Q: How does an antibody hold a surface that mixes charged helix side chains with a strand's hydrophobic residues and backbone groups?

A: It has to replace the water around polar groups with suitable partners while covering the nonpolar patches. Here that surface belongs to small ribosomal subunit protein bS6 from Nitratidesulfovibrio vulgaris. All structures and binding outcomes discussed are computed, not measured.

Q: The target sequence is: MRKFETLLLLSPELAADAREALLTTLSGVVEREQGSMITADHWGMRDLAYPVRKQMRGYYVRLEYTAPGATVAELERIIRISDGIFKFVTVKLADAVEEVA

The starting antibody Fv is: VH: EVQLLESGGGLVQPGGSLRLSCAASGFTFSDYESSWVRQAPGKGLEWVSSIFDSGGTIYYADSVKGRFTISRDNSKNTLYLQMNSLRAEDTAVYYCARRYVSRSSPFDLRYVWGQGTTVTVSS VL: QAVLTQPASLSASPGASASLTCTLRSGINVGVLNIYWYQQKPGSPPQYLLRYYSDSNKQQGSGVPSRFSGSKDASANAGILLISGLQSEDEADYYCMIRYIVRLVFGGGTKLTVL

Predicted complex (target, then binder):
């Protein structure tokens, strides 16, 4: 179990409801085994330094979550096939502390 | 056995304050989610607040923002809810709930719940 | 619009089956979510019944009879709690729950009456 950060660049054309649905999908992938979505930090609409998919603006969201490595791979696979997600970067932050029952 | 026990409920006047506690046994609090959930008389379950990351990340329901403060003390294995400026609509049974994660049982993703503590806000 | 919708009440006969639905708001895909189910009897706290993600990723609560089972109806965008062989003790309120991004969300609950 490890802690990760994923920064997403979303289409500026997604409405707020569509962004929320997309984040719910990603959070569901994180949680289907043992992961937990800790943070969904909306940085909001930003001007881009260069065009991405012919857009000069994009909506940034920072996700922080715990997940096993296989779950991160599946999360990134789903991100890559999501038309509303233009780019992403995932960084490992730390190993998560495991609970003992 | 993993167990949670809430305390600190009682009768209080509108505008008053209470602090709820949730003591954990059989496990140690961690980075995983701990939450307060309430149920008004004759009503359904309502999420109130969650805390993550040994207290680094906190969320509140809109109905309690600015009035309630969630916290935890990992050395005492205890979750808290400080409730200020109480209103009649805050009358409810308050439960703590804790995300359970087991390395040996990877499909055991349940939430562990306490027995609840009753808060009554009335004149 | 509520994130989770449950019918307010449902009646069924002893020995029959009851199918309790938990419908997600349009745009939220039931297929990618853990659906948690709780039973609550009058004067008692909610009791965990089961979690369902898929047939290969689910968990029955400790001591919960096998006649309680979870499933999903993708065409209805709903989680399903099936209770077969209904007994009078199954009369209770039933809540579904999901983890909605970073918070917990509950359905409004279904009052099951066993006639």
């Amino acid at each position: 179990m490890r802690k990760f950060e994923t920064l997403l660049l979303l289409s500026p054309e997604l409405a707020a409801d569509a962004r929320e649905a997309l984040l719910t999908t990603l959070s569901g992938v994180v949680e289907r085994e043992q992961g937990s979505m800790i943070t969904a930090d909306h940085w909001g609409m930003r001007d881009l330094a260069y065009p991405v998919r012919k857009q000069m603006r994009g909506y940034y969201v920072r996700l922080e979550y715990t997940a096993p490595g296989a779950t991160v791979a599946e999360l990134e696979r789903i991100i890559r096939i999501s038309d509303g997600i233009f780019k992403f970067v995932t960084v490992k932050l730390a190993d998560a502390v495991e609970e003992v029952a | 056995e993993v167990q949670l026990l809430e305390s600190g409920g009682g009768l209080v006047q509108p505008g008053g304050s209470l602090r709820l506690s949730c003591a954990a046994s059989g496990f140690t609090f961690s980075d995983y989610e701990s939450s307060w959930v309430r149920q008004a008389p004759g009503k359904g379950l309502e999420w109130v607040s969650s805390i993550f990351d040994s207290g680094g990340t906190i969320y509140y329901a809109d109905s309690v923002k600015g009035r309630f403060t969630i916290s935890r003390d990992n050395s005492k294995n205890t979750l808290y809810l400080q409730m200020n400026s109480l209103r009649a609509e805050d009358t409810a049974v308050y439960y703590c709930a804790r995300r359970y994660v087991s390395r040996s049982s990877p499909f055991d993703l349940r939430y562990v719940w306490g027995q609840g503590t009753t808060v009554t806000v009335s004149s | 619009q509520a994130v989770l919708t449950q019918p307010a009440s449902l009646s069924a006969s002893p020995g029959a089956s009851a199918s309790l639905t938990c419908t997600l708001r349009s745009g939220i895909n039931v297929g990618v979510l853990n659906i948690y189910w709780y039973q609550q009897k009058p004067g008692s706290p909610p009791q965990y019944l089961l979690r369902y993600y898929s047939d290969s990723n689910k968990q029955q609560g400790s001591g919960v009879p096998s006649r309680f089972s979870g499933s999903k109806d993708a065409s209805a965008n709903a989680g399903i709690l099936l209770i077969s062989g209904l007994q009078s003790e199954d009369e209770a309120d039933y809540y579904c729950m999901i983890r909605y991004i970073v918070r917990l969300v509950f359905g409004g609950g279904t009052k099951l009456t066993v006639l």

How are residues identified?

A: Numbering is sequential along each chain, not by an antibody scheme. Binder residues are marked heavy or light; the rest are the target's. Each step mutates the working design, the best so far.

Q: Light Ile28 grazes Thr24, and light Asn34 hydrogen-bonds to the Glu31 backbone. Would leucine in place of light Ile28 and tyrosine in place of light Asn34 strengthen the grip?

A: No, the predicted grip is far weaker. No reliable binding arrangement emerges, so new contacts are unknown. Tyrosine may be too large for asparagine's backbone bond, though either mutation could be responsible.

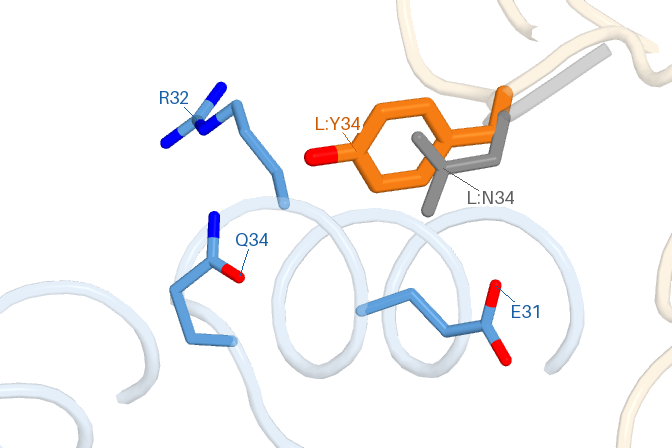
Tyrosine in place of light Asn34 near Glu31, Arg32 and Gln34, with the old side chain gray, the new orange and target residues blue. Each close-up shows one of several predicted models, with close polar atoms joined by dashes; the text goes by what most predictions agree on, which may be fewer bonds.

Q: Consider asparagine in place of heavy Ser105, which brushes Gln34, and isoleucine in place of light Asn57, which bonds to the Arg32 backbone. Worth it?

A: Probably not; predicted binding falls sharply, and the antibody's placement becomes uncertain. Isoleucine's side chain cannot hydrogen-bond, which may contribute.

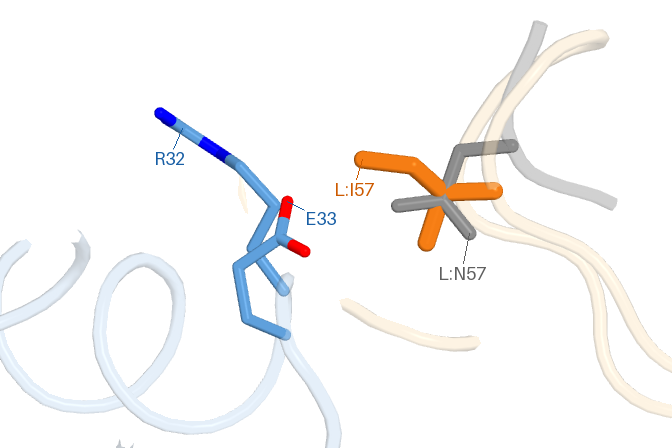
Isoleucine in place of light Asn57, with Arg32 and Glu33.

Q: Histidine goes in place of heavy Ser102, whose backbone bonds to Gln34, and lysine in place of heavy Leu109, which rests against Gln34. Stronger or weaker?

A: Neither; predicted binding is about equal, and neither mutation is kept. The lysine makes a salt bridge with Glu31 and bonds to the Glu31 and Gly35 backbones. However, the histidine has no lasting contact, and other residues lose contacts with Gln34, Gly35 and Ser36. Gains and losses plausibly cancel.

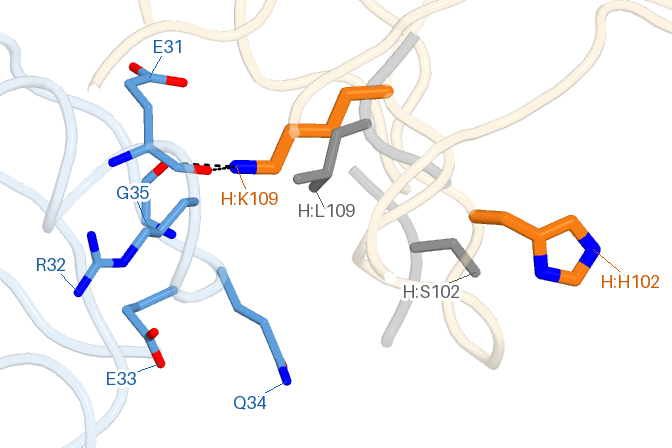
Lysine in place of heavy Leu109 and histidine in place of heavy Ser102, with Glu31 through Gly35.

Q: Would tyrosine in place of heavy Thr28, which has no steady contact, and serine in place of light Leu33, which lies against Thr24, tighten the hold?

A: No, the modelled hold is much weaker, with no dependable structure for the complex. Serine may offer too little nonpolar surface, but its effect is not isolated.

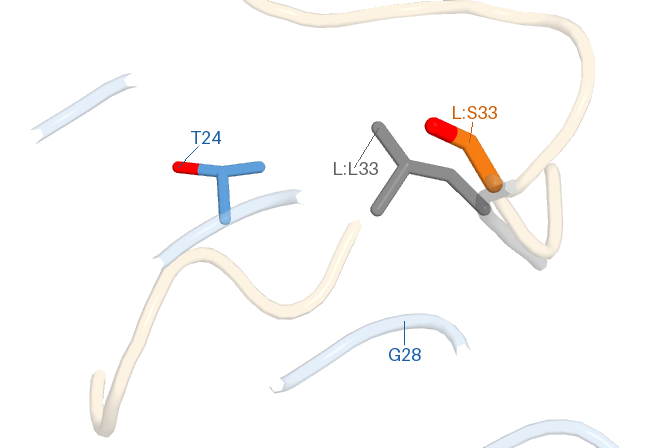
Serine in place of light Leu33, overlaid on the earlier pose, with Thr24 and Gly28.

Q: Is proline in place of heavy Gly26 worthwhile, with serine in place of heavy Pro106? The originals only skim Ala101 and Gln34, respectively.

A: Probably not; binding is predicted to fall. Neither new residue holds a contact. Hydrogen bonds appear elsewhere to Ser36, Thr39 and Ala40, but heavy Val101 and heavy Ser102 release Gln34, and light Arg25 loses its salt bridge to Glu20. Adding and removing prolines may reshape the loops.

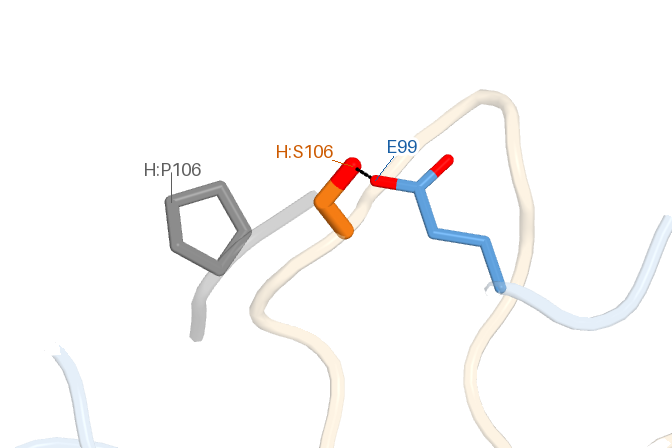
Serine in place of heavy Pro106, with Glu99 and the old binder overlaid on the new pose.

Q: Heavy Tyr59 bonds to the Ile38 backbone, and heavy Arg98 pairs with Glu99. With serine in place of the tyrosine and tryptophan in place of the arginine, is binding stronger or weaker?

A: Far weaker, by prediction, and no convincing complex forms. Serine probably cannot reach the strand, and tryptophan cannot supply the charge.

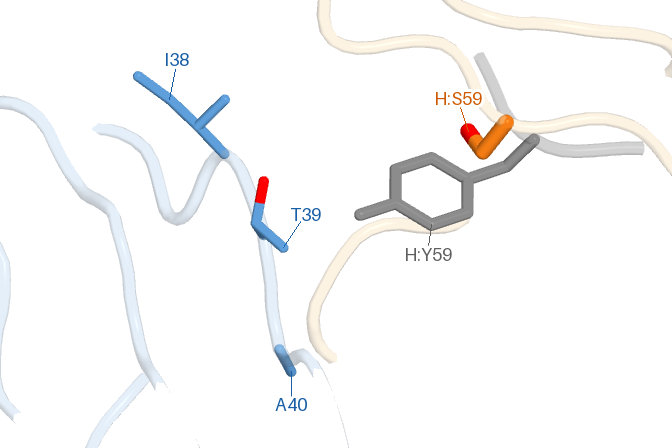
Serine in place of heavy Tyr59, with Ile38, Thr39 and Ala40.

Q: Would arginine in place of heavy Phe29, which lacks steady contact, and aspartate in place of light Ile28, at the edge of Thr24, improve the grip?

A: No, it is predicted to weaken greatly, leaving the placement unresolved. Such sparse original contacts do not explain this; charges at hydrophobic positions might disturb the loops.

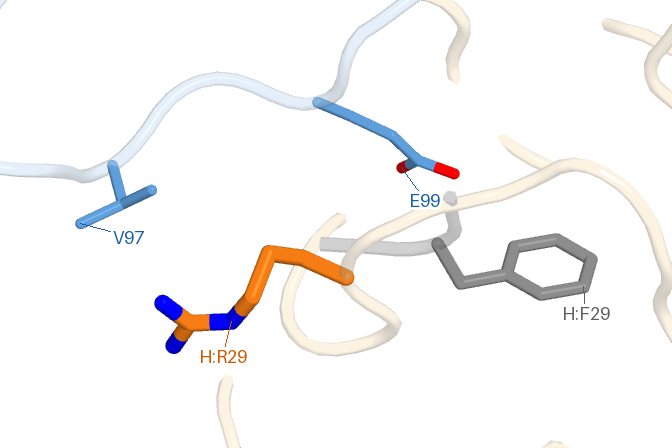
Arginine in place of heavy Phe29, with Val97 and Glu99.

Q: Light Arg99 forms a salt bridge with Glu31 and bonds to Ser36 and the Met37 backbone. Light Val102 covers Met37 and Thr39. Is asparagine in place of the arginine, with phenylalanine in place of the valine, worth making?

A: Probably not; a large loss is predicted, without a trustworthy pose. Asparagine is short and neutral, and phenylalanine may crowd the strand.

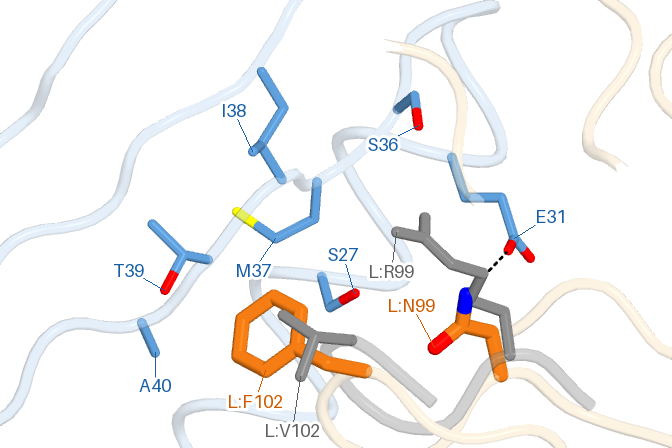
Asparagine in place of light Arg99 and phenylalanine in place of light Val102, with Glu31, Ser36, Met37 and Thr39.

Q: Take lysine in place of heavy Ser30, which has no stable contact, and phenylalanine in place of light Leu33, against Thr24. Stronger or weaker?

A: Much weaker in the prediction, with no settled arrangement. Both smaller and larger replacements for light Leu33 accompany losses, suggesting a size preference, although neither comes alone.

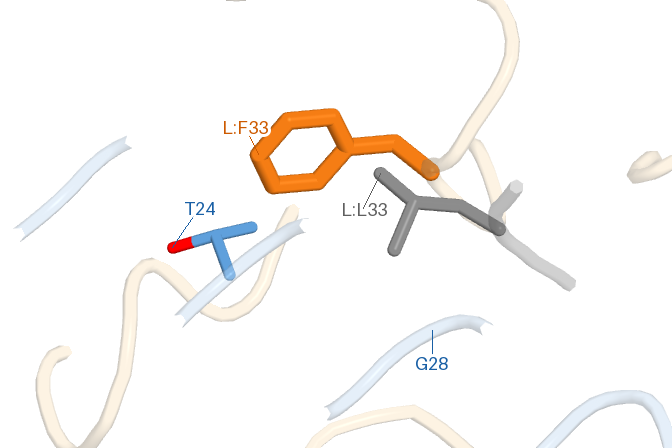
Phenylalanine in place of light Leu33, with Thr24 and Gly28.

Q: Would aspartate in place of light Val32, which leans on Thr25, and lysine in place of light Arg99, the partner of Glu31, Ser36 and Met37, strengthen the grip?

A: Yes, predicted binding strengthens greatly, and this becomes the working design. The aspartate stays against Thr25, hydrogen-bonds to it, and bonds through its backbone to Arg32. The lysine keeps Glu31 and Met37 but drops Ser36. Heavy Arg99 gains a bond to the Glu31 backbone, heavy Leu109 meets Arg32 and heavy Tyr32 meets Met1, while heavy Ser102 releases Gln34 and light Leu33 leaves Thr24. Better polar pairing along the helix may explain the gain, but neither mutation earns sole credit.

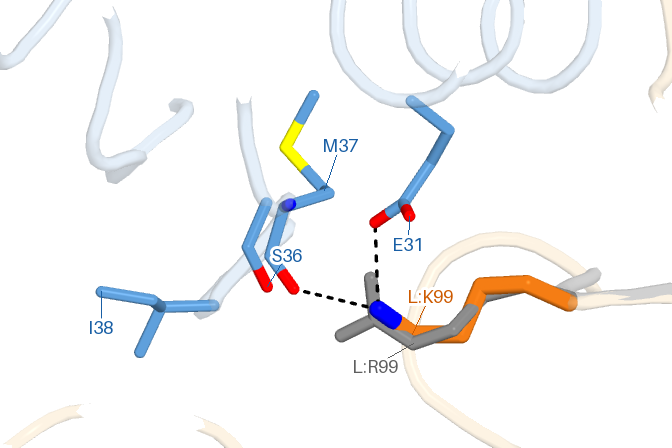
Lysine in place of light Arg99, with Glu31, Ser36, Met37 and Ile38.

Q: What about aspartate in place of heavy Ser30, still without steady contact, and histidine in place of light Asp32, which bonds to Thr25 and Arg32? Worth it?

A: Probably not; expected binding drops steeply. Histidine touches Thr25 but makes neither bond, and the new aspartate finds no partner. Despite added packing elsewhere, heavy Arg99 loses the Glu31 backbone and heavy Tyr32 loses Met1. This suggests the hydrogen bonds matter.

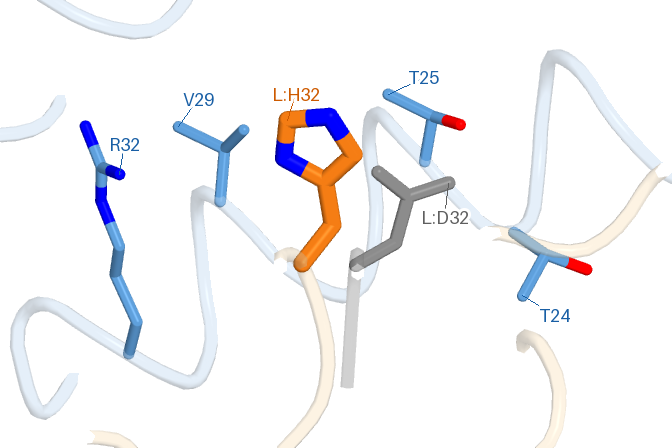
Histidine in place of light Asp32, with Thr24, Thr25 and Arg32.

Q: Asparagine goes in place of light Lys99, which holds Glu31 and Met37, and histidine in place of light Tyr100, which bonds to Glu20 and touches Thr24. Stronger or weaker?

A: Far weaker, as modelled. The antibody sits differently, with asparagine against Asp17 and histidine disengaged. Both asparagine variants at light position 99 fare badly, consistent with a need for positive charge there.

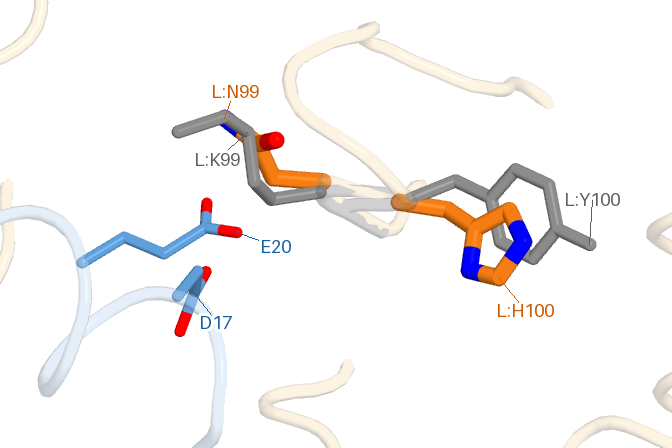
Asparagine in place of light Lys99 and histidine in place of light Tyr100, with Asp17, Glu20 and the old binder overlaid on the new pose.

Q: Would serine in place of heavy Phe29 and tyrosine in place of heavy Phe107 help the grip? Neither phenylalanine steadily touches the target.

A: Yes, predicted binding improves, and both mutations join the working design. The serine just brushes Val97, Glu98 and Val100, while the tyrosine has no lasting contact. Light Leu33 regains Thr24 as light Ile101 leaves it, and heavy Tyr32 loses its packing against Met1. These contacts do not clearly explain the gain.

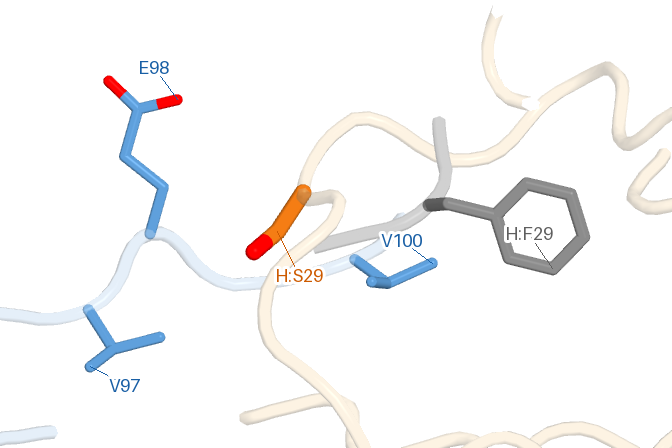
Serine in place of heavy Phe29, with Val97, Glu98, Val100 and the old binder overlaid on the new pose.

Q: Is phenylalanine back in place of heavy Ser29 worthwhile, with asparagine in place of heavy Tyr32? Both current residues graze the target's C-terminal tail, and the tyrosine also skims Met1.

A: Not for binding; little change is expected, so the working design stays. Neither replacement holds a contact, and Thr24 passes from light Leu33 to light Ile101. The serine therefore seems dispensable, at least in this pairing.

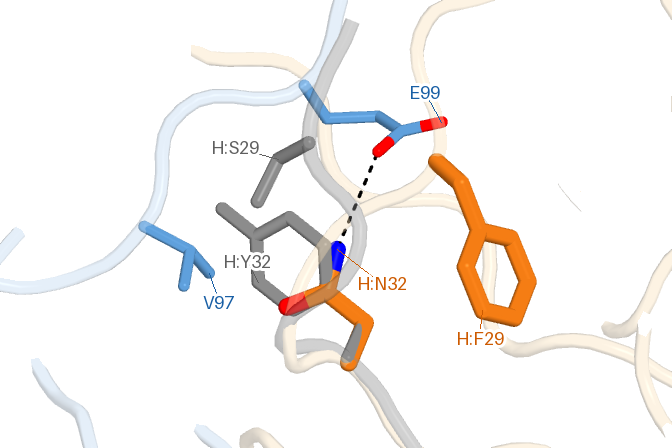
Phenylalanine in place of heavy Ser29 and asparagine in place of heavy Tyr32, with Val97, Glu99 and the old binder overlaid on the new pose.

Q: Take aspartate in place of heavy Thr57, against Ile38, and threonine in place of heavy Val101, against Gln34. Stronger or weaker?

A: Weaker, by prediction. The aspartate keeps Ile38 and bonds to Thr39, but lies near the negative Glu64. The threonine leaves Gln34 and scarcely reaches Met1. Repulsion and lost packing may outweigh the new bond.

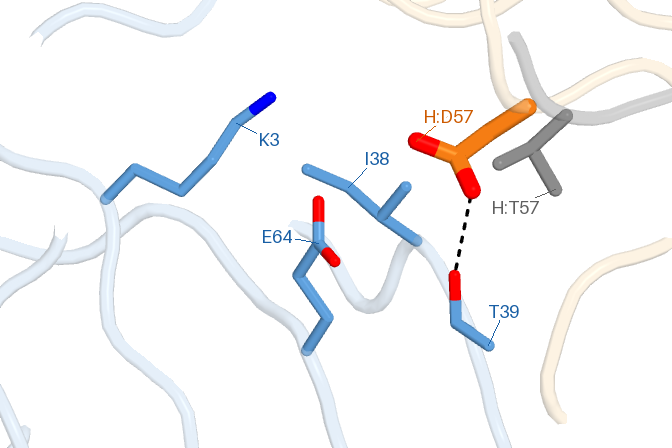
Aspartate in place of heavy Thr57, with Lys3, Ile38, Thr39 and Glu64.

Q: Which design comes out best overall?

A: The one carrying light Asp32, light Lys99, heavy Ser29 and heavy Tyr107. It is predicted to bind far better than the start, with a confidently modelled interface: VH: EVQLLESGGGLVQPGGSLRLSCAASGFTSSDYESSWVRQAPGKGLEWVSSIFDSGGTIYYADSVKGRFTISRDNSKNTLYLQMNSLRAEDTAVYYCARRYVSRSSPYDLRYVWGQGTTVTVSS VL: QAVLTQPASLSASPGASASLTCTLRSGINVGDLNIYWYQQKPGSPPQYLLRYYSDSNKQQGSGVPSRFSGSKDASANAGILLISGLQSEDEADYYCMIKYIVRLVFGGGTKLTVL

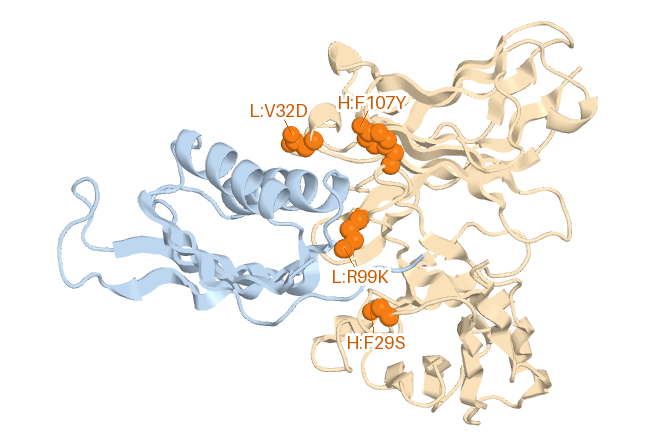
The whole final complex, with the target pale blue, the binder pale orange and side chains that differ from the start as orange spheres.

Q: What does this target want from a binder?

A: Along the helix, the predictions favor a long positive side chain at light position 99 for Glu31, and a compact hydrogen-bond acceptor at light position 32 for Thr25. They favor retaining light Leu33 against Thr24, light Tyr100 and light Arg25 at Glu20, and light Asn34 and light Asn57 as backbone partners. Along the strand, they favor heavy Tyr59 reaching the backbone, with uncharged packing from heavy Phe52, heavy Thr57 and light Val102. Heavy Val101 and heavy Leu109 supply nonpolar cover for Gln34.

They disfavor removing the charge facing Glu31, adding another acid near Glu64, and replacing backbone partners with side chains of different reach or polarity. Because the mutations come in pairs, each single-position preference remains an inference.